A minibinder against an alphaproteobacterial 8-oxo-dGTP diphosphatase

The starting design was an 86-residue helical minibinder that laid its fourth and fifth helices against an 8-oxo-dGTP diphosphatase from Alphaproteobacteria. All structures and binding outcomes here were computed, and none was measured.

Target sequence: MVQKQIAAGIILHAGKILIGQRKKGKDLEFLWELPGGKLEQGETLQDCLKRELMEEMGLEVKVGSLFMQKAYDYDFGSFVINAFFAETKSFDIPKICEHEQVLWVYPKELLKYEFSPADVPIIKAYINSLEA

Starting binder sequence: MTKEEKEKFLKELKEKIKDIKDPDEAYEFMVKFLKEKGAFGYFLKDPDNQIDLFQLMAFYLLKKGYSNIEAHQKAIEYMKKLKELQ

Here is the predicted structure of the unmutated complex.
Amino acid sequence: MVQKQIAAGIILHAGKILIGQRKKGKDLEFLWELPGGKLEQGETLQDCLKRELMEEMGLEVKVGSLFMQKAYDYDFGSFVINAFFAETKSFDIPKICEHEQVLWVYPKELLKYEFSPADVPIIKAYINSLEA
Amino acid sequence: MTKEEKEKFLKELKEKIKDIKDPDEAYEFMVKFLKEKGAFGYFLKDPDNQIDLFQLMAFYLLKKGYSNIEAHQKAIEYMKKLKELQ
Repeated sequence: MVQKQIAAGIILHAGKILIGQRKKGKDLEFLWELPGGKLEQGETLQDCLKRELMEEMGLEVKVGSLFMQKAYDYDFGSFVINAFFAETKSFDIPKICEHEQVLWVYPKELLKYEFSPADVPIIKAYINSLEA
Repeated sequence: MTKEEKEKFLKELKEKIKDIKDPDEAYEFMVKFLKEKGAFGYFLKDPDNQIDLFQLMAFYLLKKGYSNIEAHQKAIEYMKKLKELQ
């Protein structure tokens, strides 16, 4: 079983977090996810996240610490999600190449969205980290 | 407390800490304000209310010039500190 490494972002600006809705026709279509992508040879996970967000959204980010690593097996493949804190300078999203839509949401709003199964435990752990 | 009463409470708290320069002092004021108003239990029993306090502290830190990541992480630290008081 080959596990693909994913770099994903808990992307912050002004108290909101960026989430993306998967495109029609893709696996897990219309489910929500933390934006990111697959690690390529010769890069760190942090570089991967920066590259993927620039490619997908034209988004320049500063990448912070790793929040959580979570393995998940789907019928179409096995993945390890590496979720990093990241931040942008603004709410501006220059392009949307890989998602049906993207939204900036407050943390309290996250559970209103149906996330891809691999992201669910990460989202729940993130929300829990904000609680006393 | 009703939704309207909570929103008024949070607005008042936000106004009272906005000019406090030291984040630790602002945090301590929040704890004192919660206790003095008899609201500590109300806010700490419900995860939704806990996130409201997190958000209030994160916005305070952003206004004091912290980066988005730094404000977020420091607000998480304050929520952990608050948990220790339960």

The binder's fourth helix ran past the target's Ala14, Tyr106 and Lys108 and met the end of the target chain, Leu130 to Ala132. From the fifth helix, Asn68 and Ile69 made backbone hydrogen bonds to the target's strand residue Glu87, while His72 packed against the target's Leu12, Phe85 and Tyr126. Each design below changed the binder and was compared with the parent, the best design up to that point.

The first design was p.Gln50Thr + p.Leu62Phe + p.Met79Glu. In the fourth helix, Gln50 had hydrogen-bonded to the target's Ala132 backbone and Leu62 had touched its Ala14; in the fifth, Met79 had rested on its Leu130 and Ala132. The result was a large predicted loss, with no reliable pose. Shortening a hydrogen-bond donor, adding bulk or placing charge on a nonpolar patch could each have contributed.

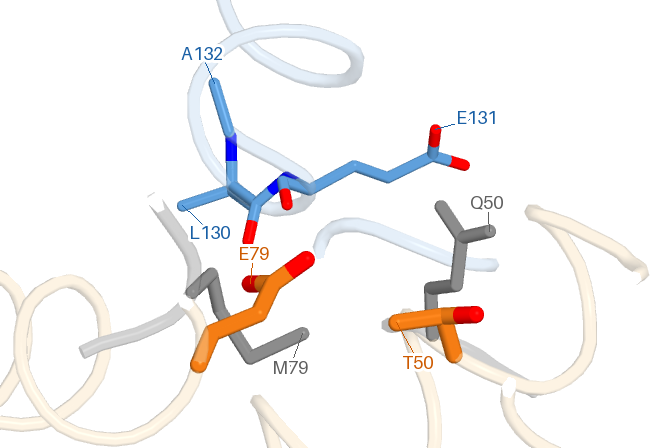
The changes p.Gln50Thr and p.Met79Glu beside target Leu130, Glu131 and Ala132, with old side chains gray, new ones orange and target residues blue. Each close-up shows one of several predicted models, with close polar atoms joined by dashes; the discussion ignores those that don't recur across predictions.

The change p.Ser67Val replaced a loop serine that grazed the target's Glu87. Predicted binding fell sharply, and the binder could not be placed with confidence. Serine often caps the start of a helix, so valine may have disturbed the fifth helix just ahead of Asn68.

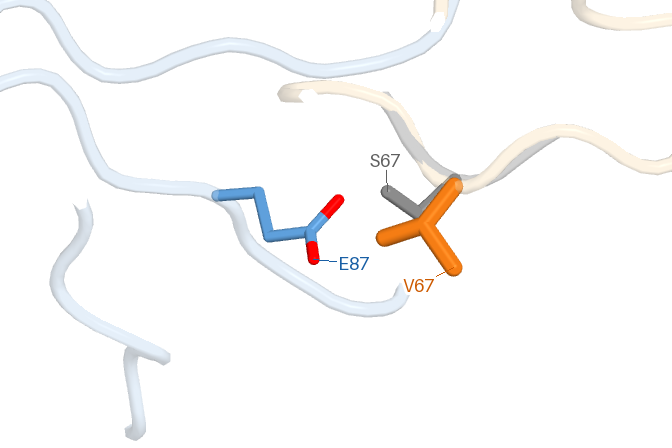
The change p.Ser67Val near target Glu87, overlaid on the parent's pose.

In the first helix, p.Lys11Glu reversed the charge of a residue with no lasting target contact. A large predicted loss followed. No dependable pose emerged, and the contacts did not explain why.

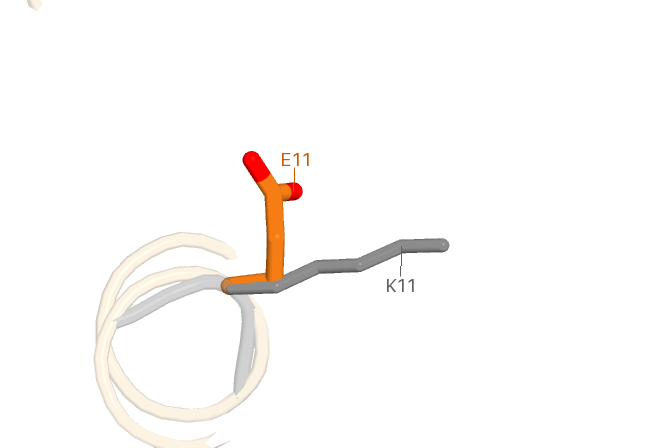
The change p.Lys11Glu overlaid on the parent's pose, with no target residue near enough to draw.

Late in the fifth helix, p.Lys83Arg altered a side chain that lay against the target's Ala132. This brought a large predicted loss and left the pose uncertain. The charge was retained, so the broader guanidinium group may have fitted poorly.

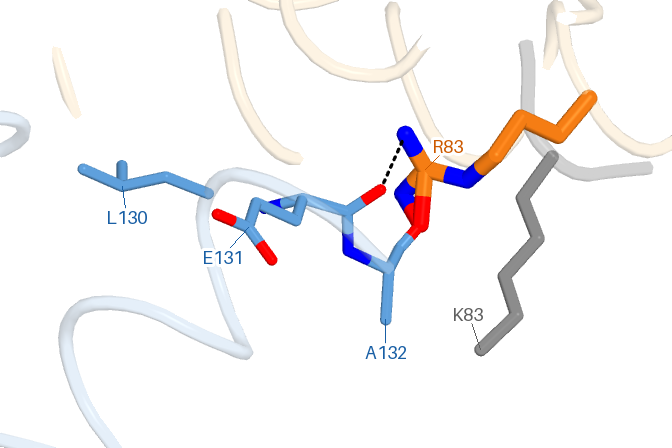
The change p.Lys83Arg beside target Leu130, Glu131 and Ala132.

With p.Phe54Val, the fourth helix gave up an aromatic ring that packed against the target's Leu130. The predicted loss was large, and no convincing complex formed. Valine was probably too short to cover the leucine, and it is also less suited to a helix.

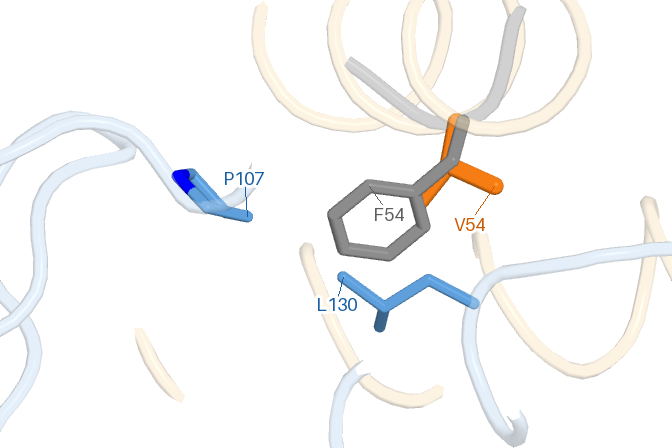
The change p.Phe54Val near target Pro107 and Leu130, overlaid on the parent's pose.

Next came p.Asp52Glu + p.Met79Asn + p.Lys83Asp. Asp52 had formed a salt bridge with the target's Lys108, and the other two had covered the end of the target chain. Together they gave a large predicted loss, without a trustworthy pose. Short polar residues may have packed poorly around the target's Ala132, though no change was isolated.

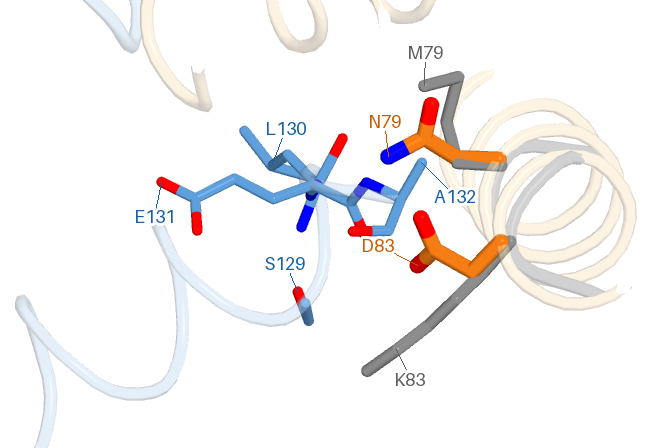
The changes p.Met79Asn and p.Lys83Asp near target Ser129 to Ala132, overlaid on the parent's pose.

The change p.Gln50Arg replaced the glutamine that touched the target's Glu131 and hydrogen-bonded to its Ala132 backbone. It produced a predicted gain and became the parent. Arg50 made a salt bridge with Glu131 and a hydrogen bond to that residue's backbone, which plausibly helped in this setting. The binder's Lys80 and Lys83 gained contacts with Ala132, while its Asn68 and Gln73 each lost a hydrogen bond, to the target's Glu87 and Ser65 respectively.

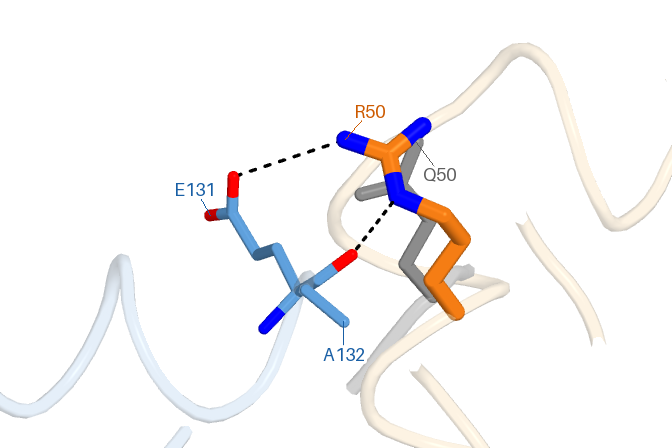
The change p.Gln50Arg beside target Glu131 and Ala132.

In the fourth helix, p.Asp48Glu lengthened an acid paired with the target's Lys108. Predicted binding was essentially unchanged, and the parent stayed. Glu48 kept the salt bridge, suggesting that the flexible lysine could accommodate either length.

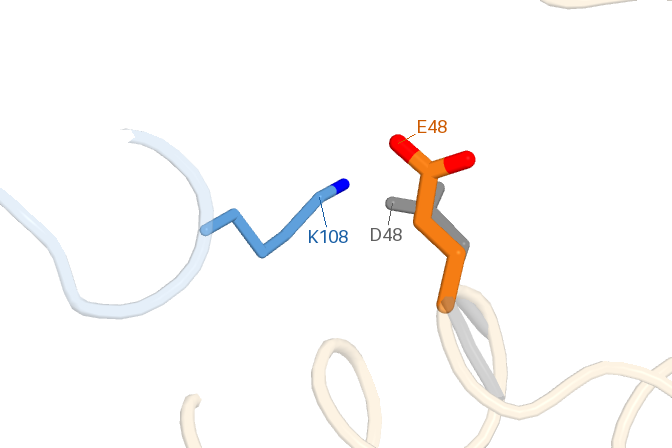
The change p.Asp48Glu beside target Lys108.

The design p.Asp48Glu + p.Phe54Gln + p.Leu62Val altered the residues facing the target's Lys108, Leu130 and Ala14, respectively. It suffered a large predicted loss and had no credible pose. Since Glu48 alone had been tolerated, reduced nonpolar packing at the other two positions was the likelier cause.

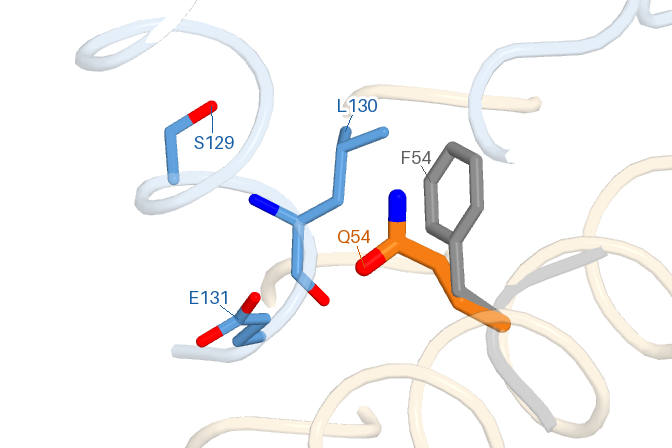
The change p.Phe54Gln near target Ser129, Leu130 and Glu131, overlaid on the parent's pose.

In p.Phe54His + p.Gln55Arg + p.Met79Ala, the ring on the target's Leu130 changed along with two lightly engaged residues. Gln55 had brushed the target's Gly15 and Tyr106 to Lys108, and Met79 its Leu130 and Ala132. The outcome was a large predicted loss, with placement unresolved. Histidine is more polar than phenylalanine, and arginine may have been repelled by Lys108, but their effects could not be separated.

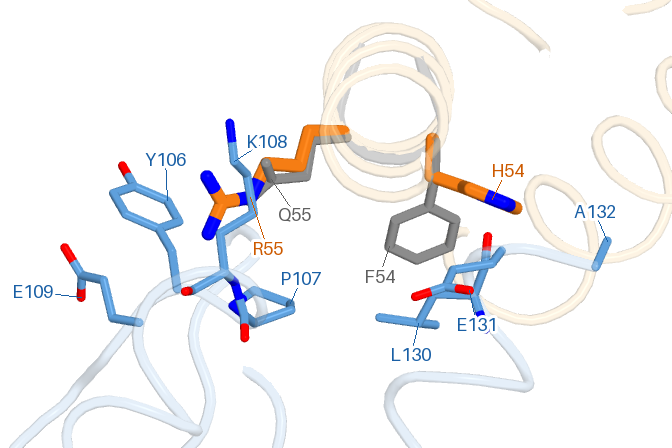
The changes p.Gln55Arg and p.Phe54His near target Tyr106 to Glu109 and Leu130 to Ala132, overlaid on the parent's pose.

The combination p.Asp48Glu + p.Ala58Gly + p.Phe59Asp lay wholly in the fourth helix. Asp48 had paired with the target's Lys108, while neither Ala58 nor Phe59 touched the target consistently in this parent. A predicted gain made this design the new parent. Glu48 now only skimmed Lys108, and Gly58 and Asp59 made no steady contact, so the contacts did not account for the improvement.

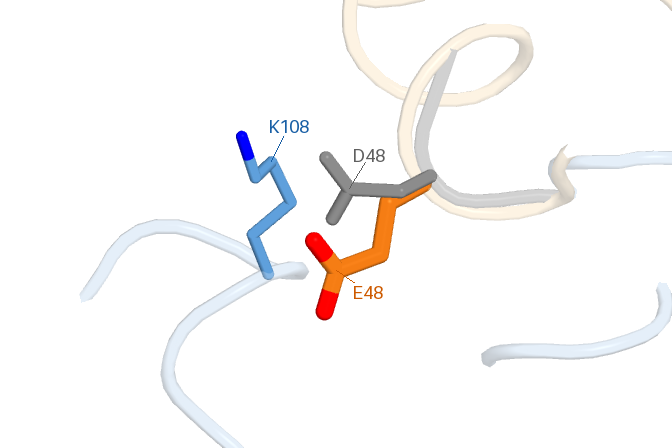
The change p.Asp48Glu beside target Lys108.

The design p.Arg50Gln + p.Asn68Ser + p.Ile76Leu touched both helices. Arg50 had paired with the target's Glu131, Asn68 had hydrogen-bonded to its His13, Ala14, Glu87 and Thr88, and Ile76 had packed on its Leu130. There was no clear predicted change, so the parent was kept. Gln50 regained the Ala132 backbone bond and Leu76 still met Leu130, while Ser68 held the bonds to Ala14 and Glu87 but lost the others. Opposing effects may have cancelled.

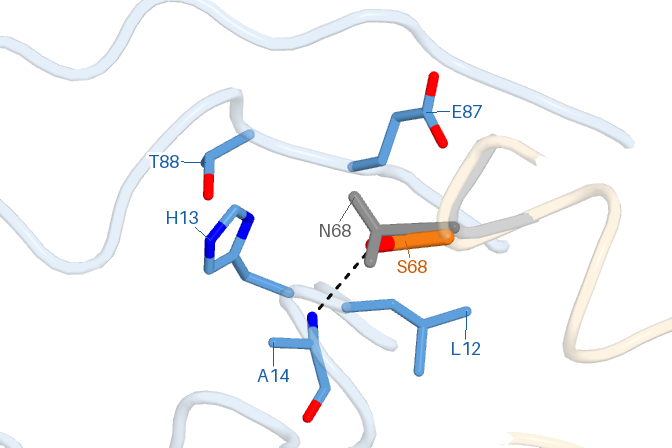
The change p.Asn68Ser among target Leu12, His13, Ala14, Glu87 and Thr88.

With p.Asp59Glu, an acid that made no regular target contact grew longer. The prediction held level, and the change was not kept. Glu59 also stayed clear of the target, which probably made its length unimportant.

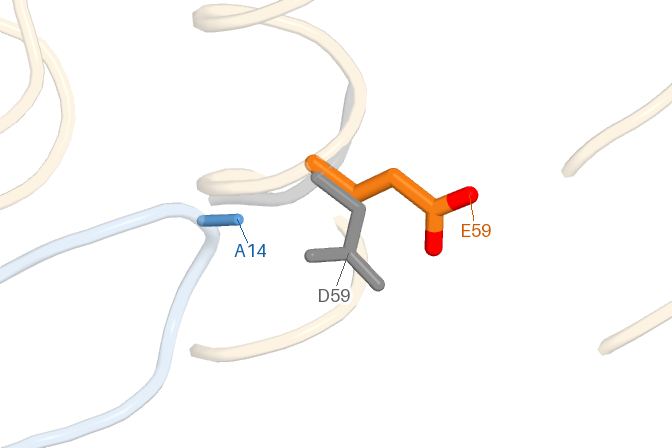
The change p.Asp59Glu near target Ala14.

The change p.Met79Ile replaced a side chain in light contact with the target's Leu130 and Ala132. Neither a predicted gain nor a loss resulted, and methionine remained. Ile79 packed against the target's Glu131, so another sizeable nonpolar residue seemed adequate here.

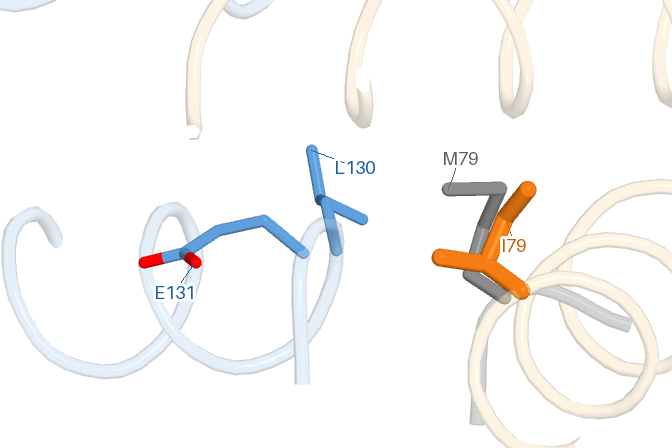
The change p.Met79Ile beside target Leu130 and Glu131.

Then came p.Phe54Ala + p.Asn68Asp + p.Ala75Val. Phe54 had covered the target's Leu130, Asn68 had bonded around its His13 and Glu87, and Ala75, in the fifth helix, had made no steady contact. The design showed a large predicted loss. Ala54 and Val75 scarcely reached Leu130, and the binder's Ile76 shifted from it to Ser129, although Met79 moved onto it. Asp68 put negative charge beside Glu87. Both poorer packing and repulsion were plausible causes.

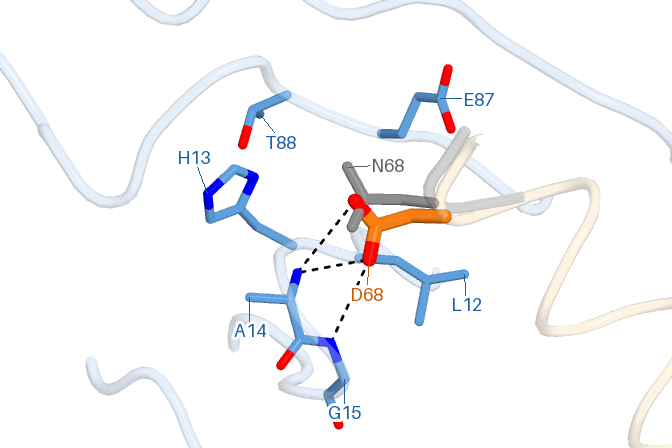
The change p.Asn68Asp among target Leu12 to Gly15, Glu87 and Thr88.

In p.Arg50Lys + p.Ile69Gln + p.Lys80Tyr, the old residues had bridged to the target's Glu131, packed on its Ala86 and Glu87, and touched its Ala132, respectively. Predicted binding dropped steeply. Lys50 touched Glu131 without a salt bridge or hydrogen bond, Gln69 added a bond to the target's Lys62 backbone, and Tyr80 stayed on Ala132. The lost bonds at position 50 or the added polarity at 69 may have outweighed the new bond.

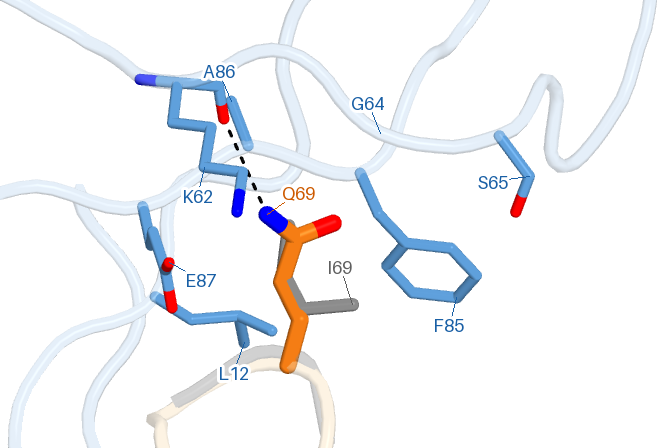
The change p.Ile69Gln among target Leu12, Lys62, Gly64, Ser65 and Phe85 to Glu87.

The change p.Lys80Met removed the charge from a fifth-helix residue resting on the target's Ala132. It left predicted binding about the same and was not carried forward. Met80 made the same contact, which apparently needed no charge.

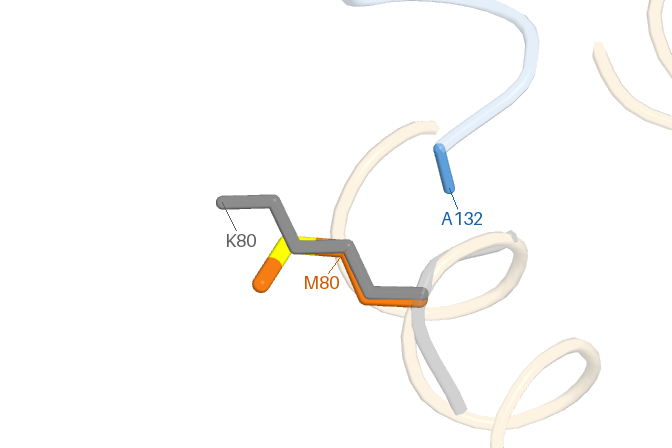
The change p.Lys80Met beside target Ala132.

On its own, p.Arg50Gln exchanged the arginine bonded to the target's Glu131 for the original glutamine. This yielded a predicted gain and a new parent. Gln50 hydrogen-bonded to the target's Ala132 backbone, against which the binder's Met79 now packed as well. The opposite change had helped earlier, so the preference probably depended on the intervening changes in the fourth helix.

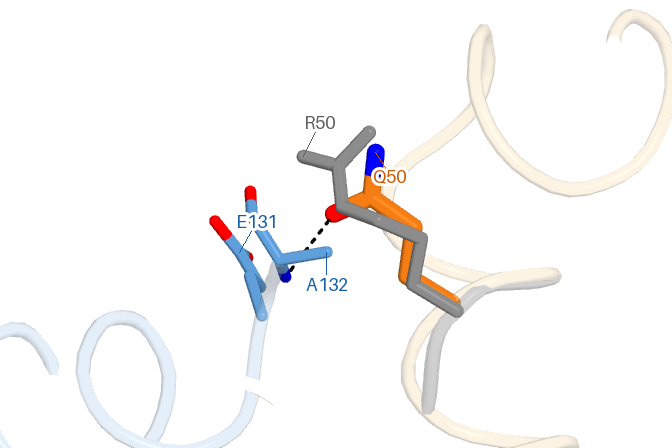
The change p.Arg50Gln beside target Glu131 and Ala132.

That design was the best overall, with a confidently modelled interface and a large predicted gain over the start. It differed from the start only by p.Asp48Glu + p.Ala58Gly + p.Phe59Asp, none of which made a firm target contact.

Final binder sequence: MTKEEKEKFLKELKEKIKDIKDPDEAYEFMVKFLKEKGAFGYFLKDPENQIDLFQLMGDYLLKKGYSNIEAHQKAIEYMKKLKELQ

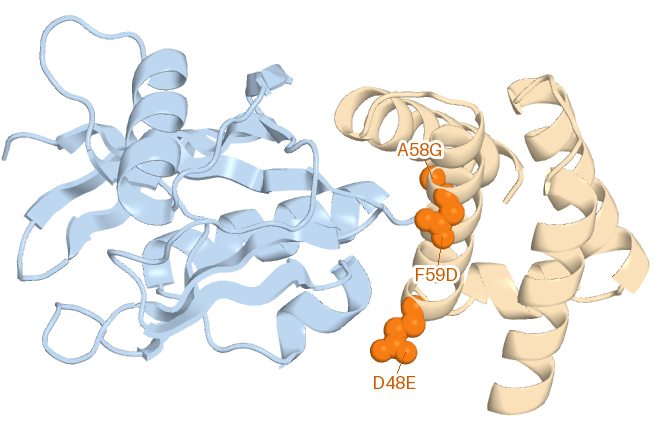
The whole final complex, with the target pale blue, the binder pale orange and side chains that differ from the start as orange spheres.

The predictions favored a binder that covered the target's Leu130 with Phe54 and a nonpolar residue at 76; every design that replaced Phe54 fared much worse. They favored glutamine or, depending on context, arginine at binder position 50 to bond with the end of the target chain, supported by a sizeable nonpolar residue at 79 and lysine at 83. On the strand side, the best design kept a neutral hydrogen-bonding Asn68, a nonpolar Ile69 and the His72 ring, which was never varied. It also kept Leu62 on the target's Ala14 and Asp52 opposite its Lys108. The predictions argued against arginine at 83, valine at 67 and glutamate at 11 and, less certainly, against an acid beside the target's Glu87 or small or polar residues at 79.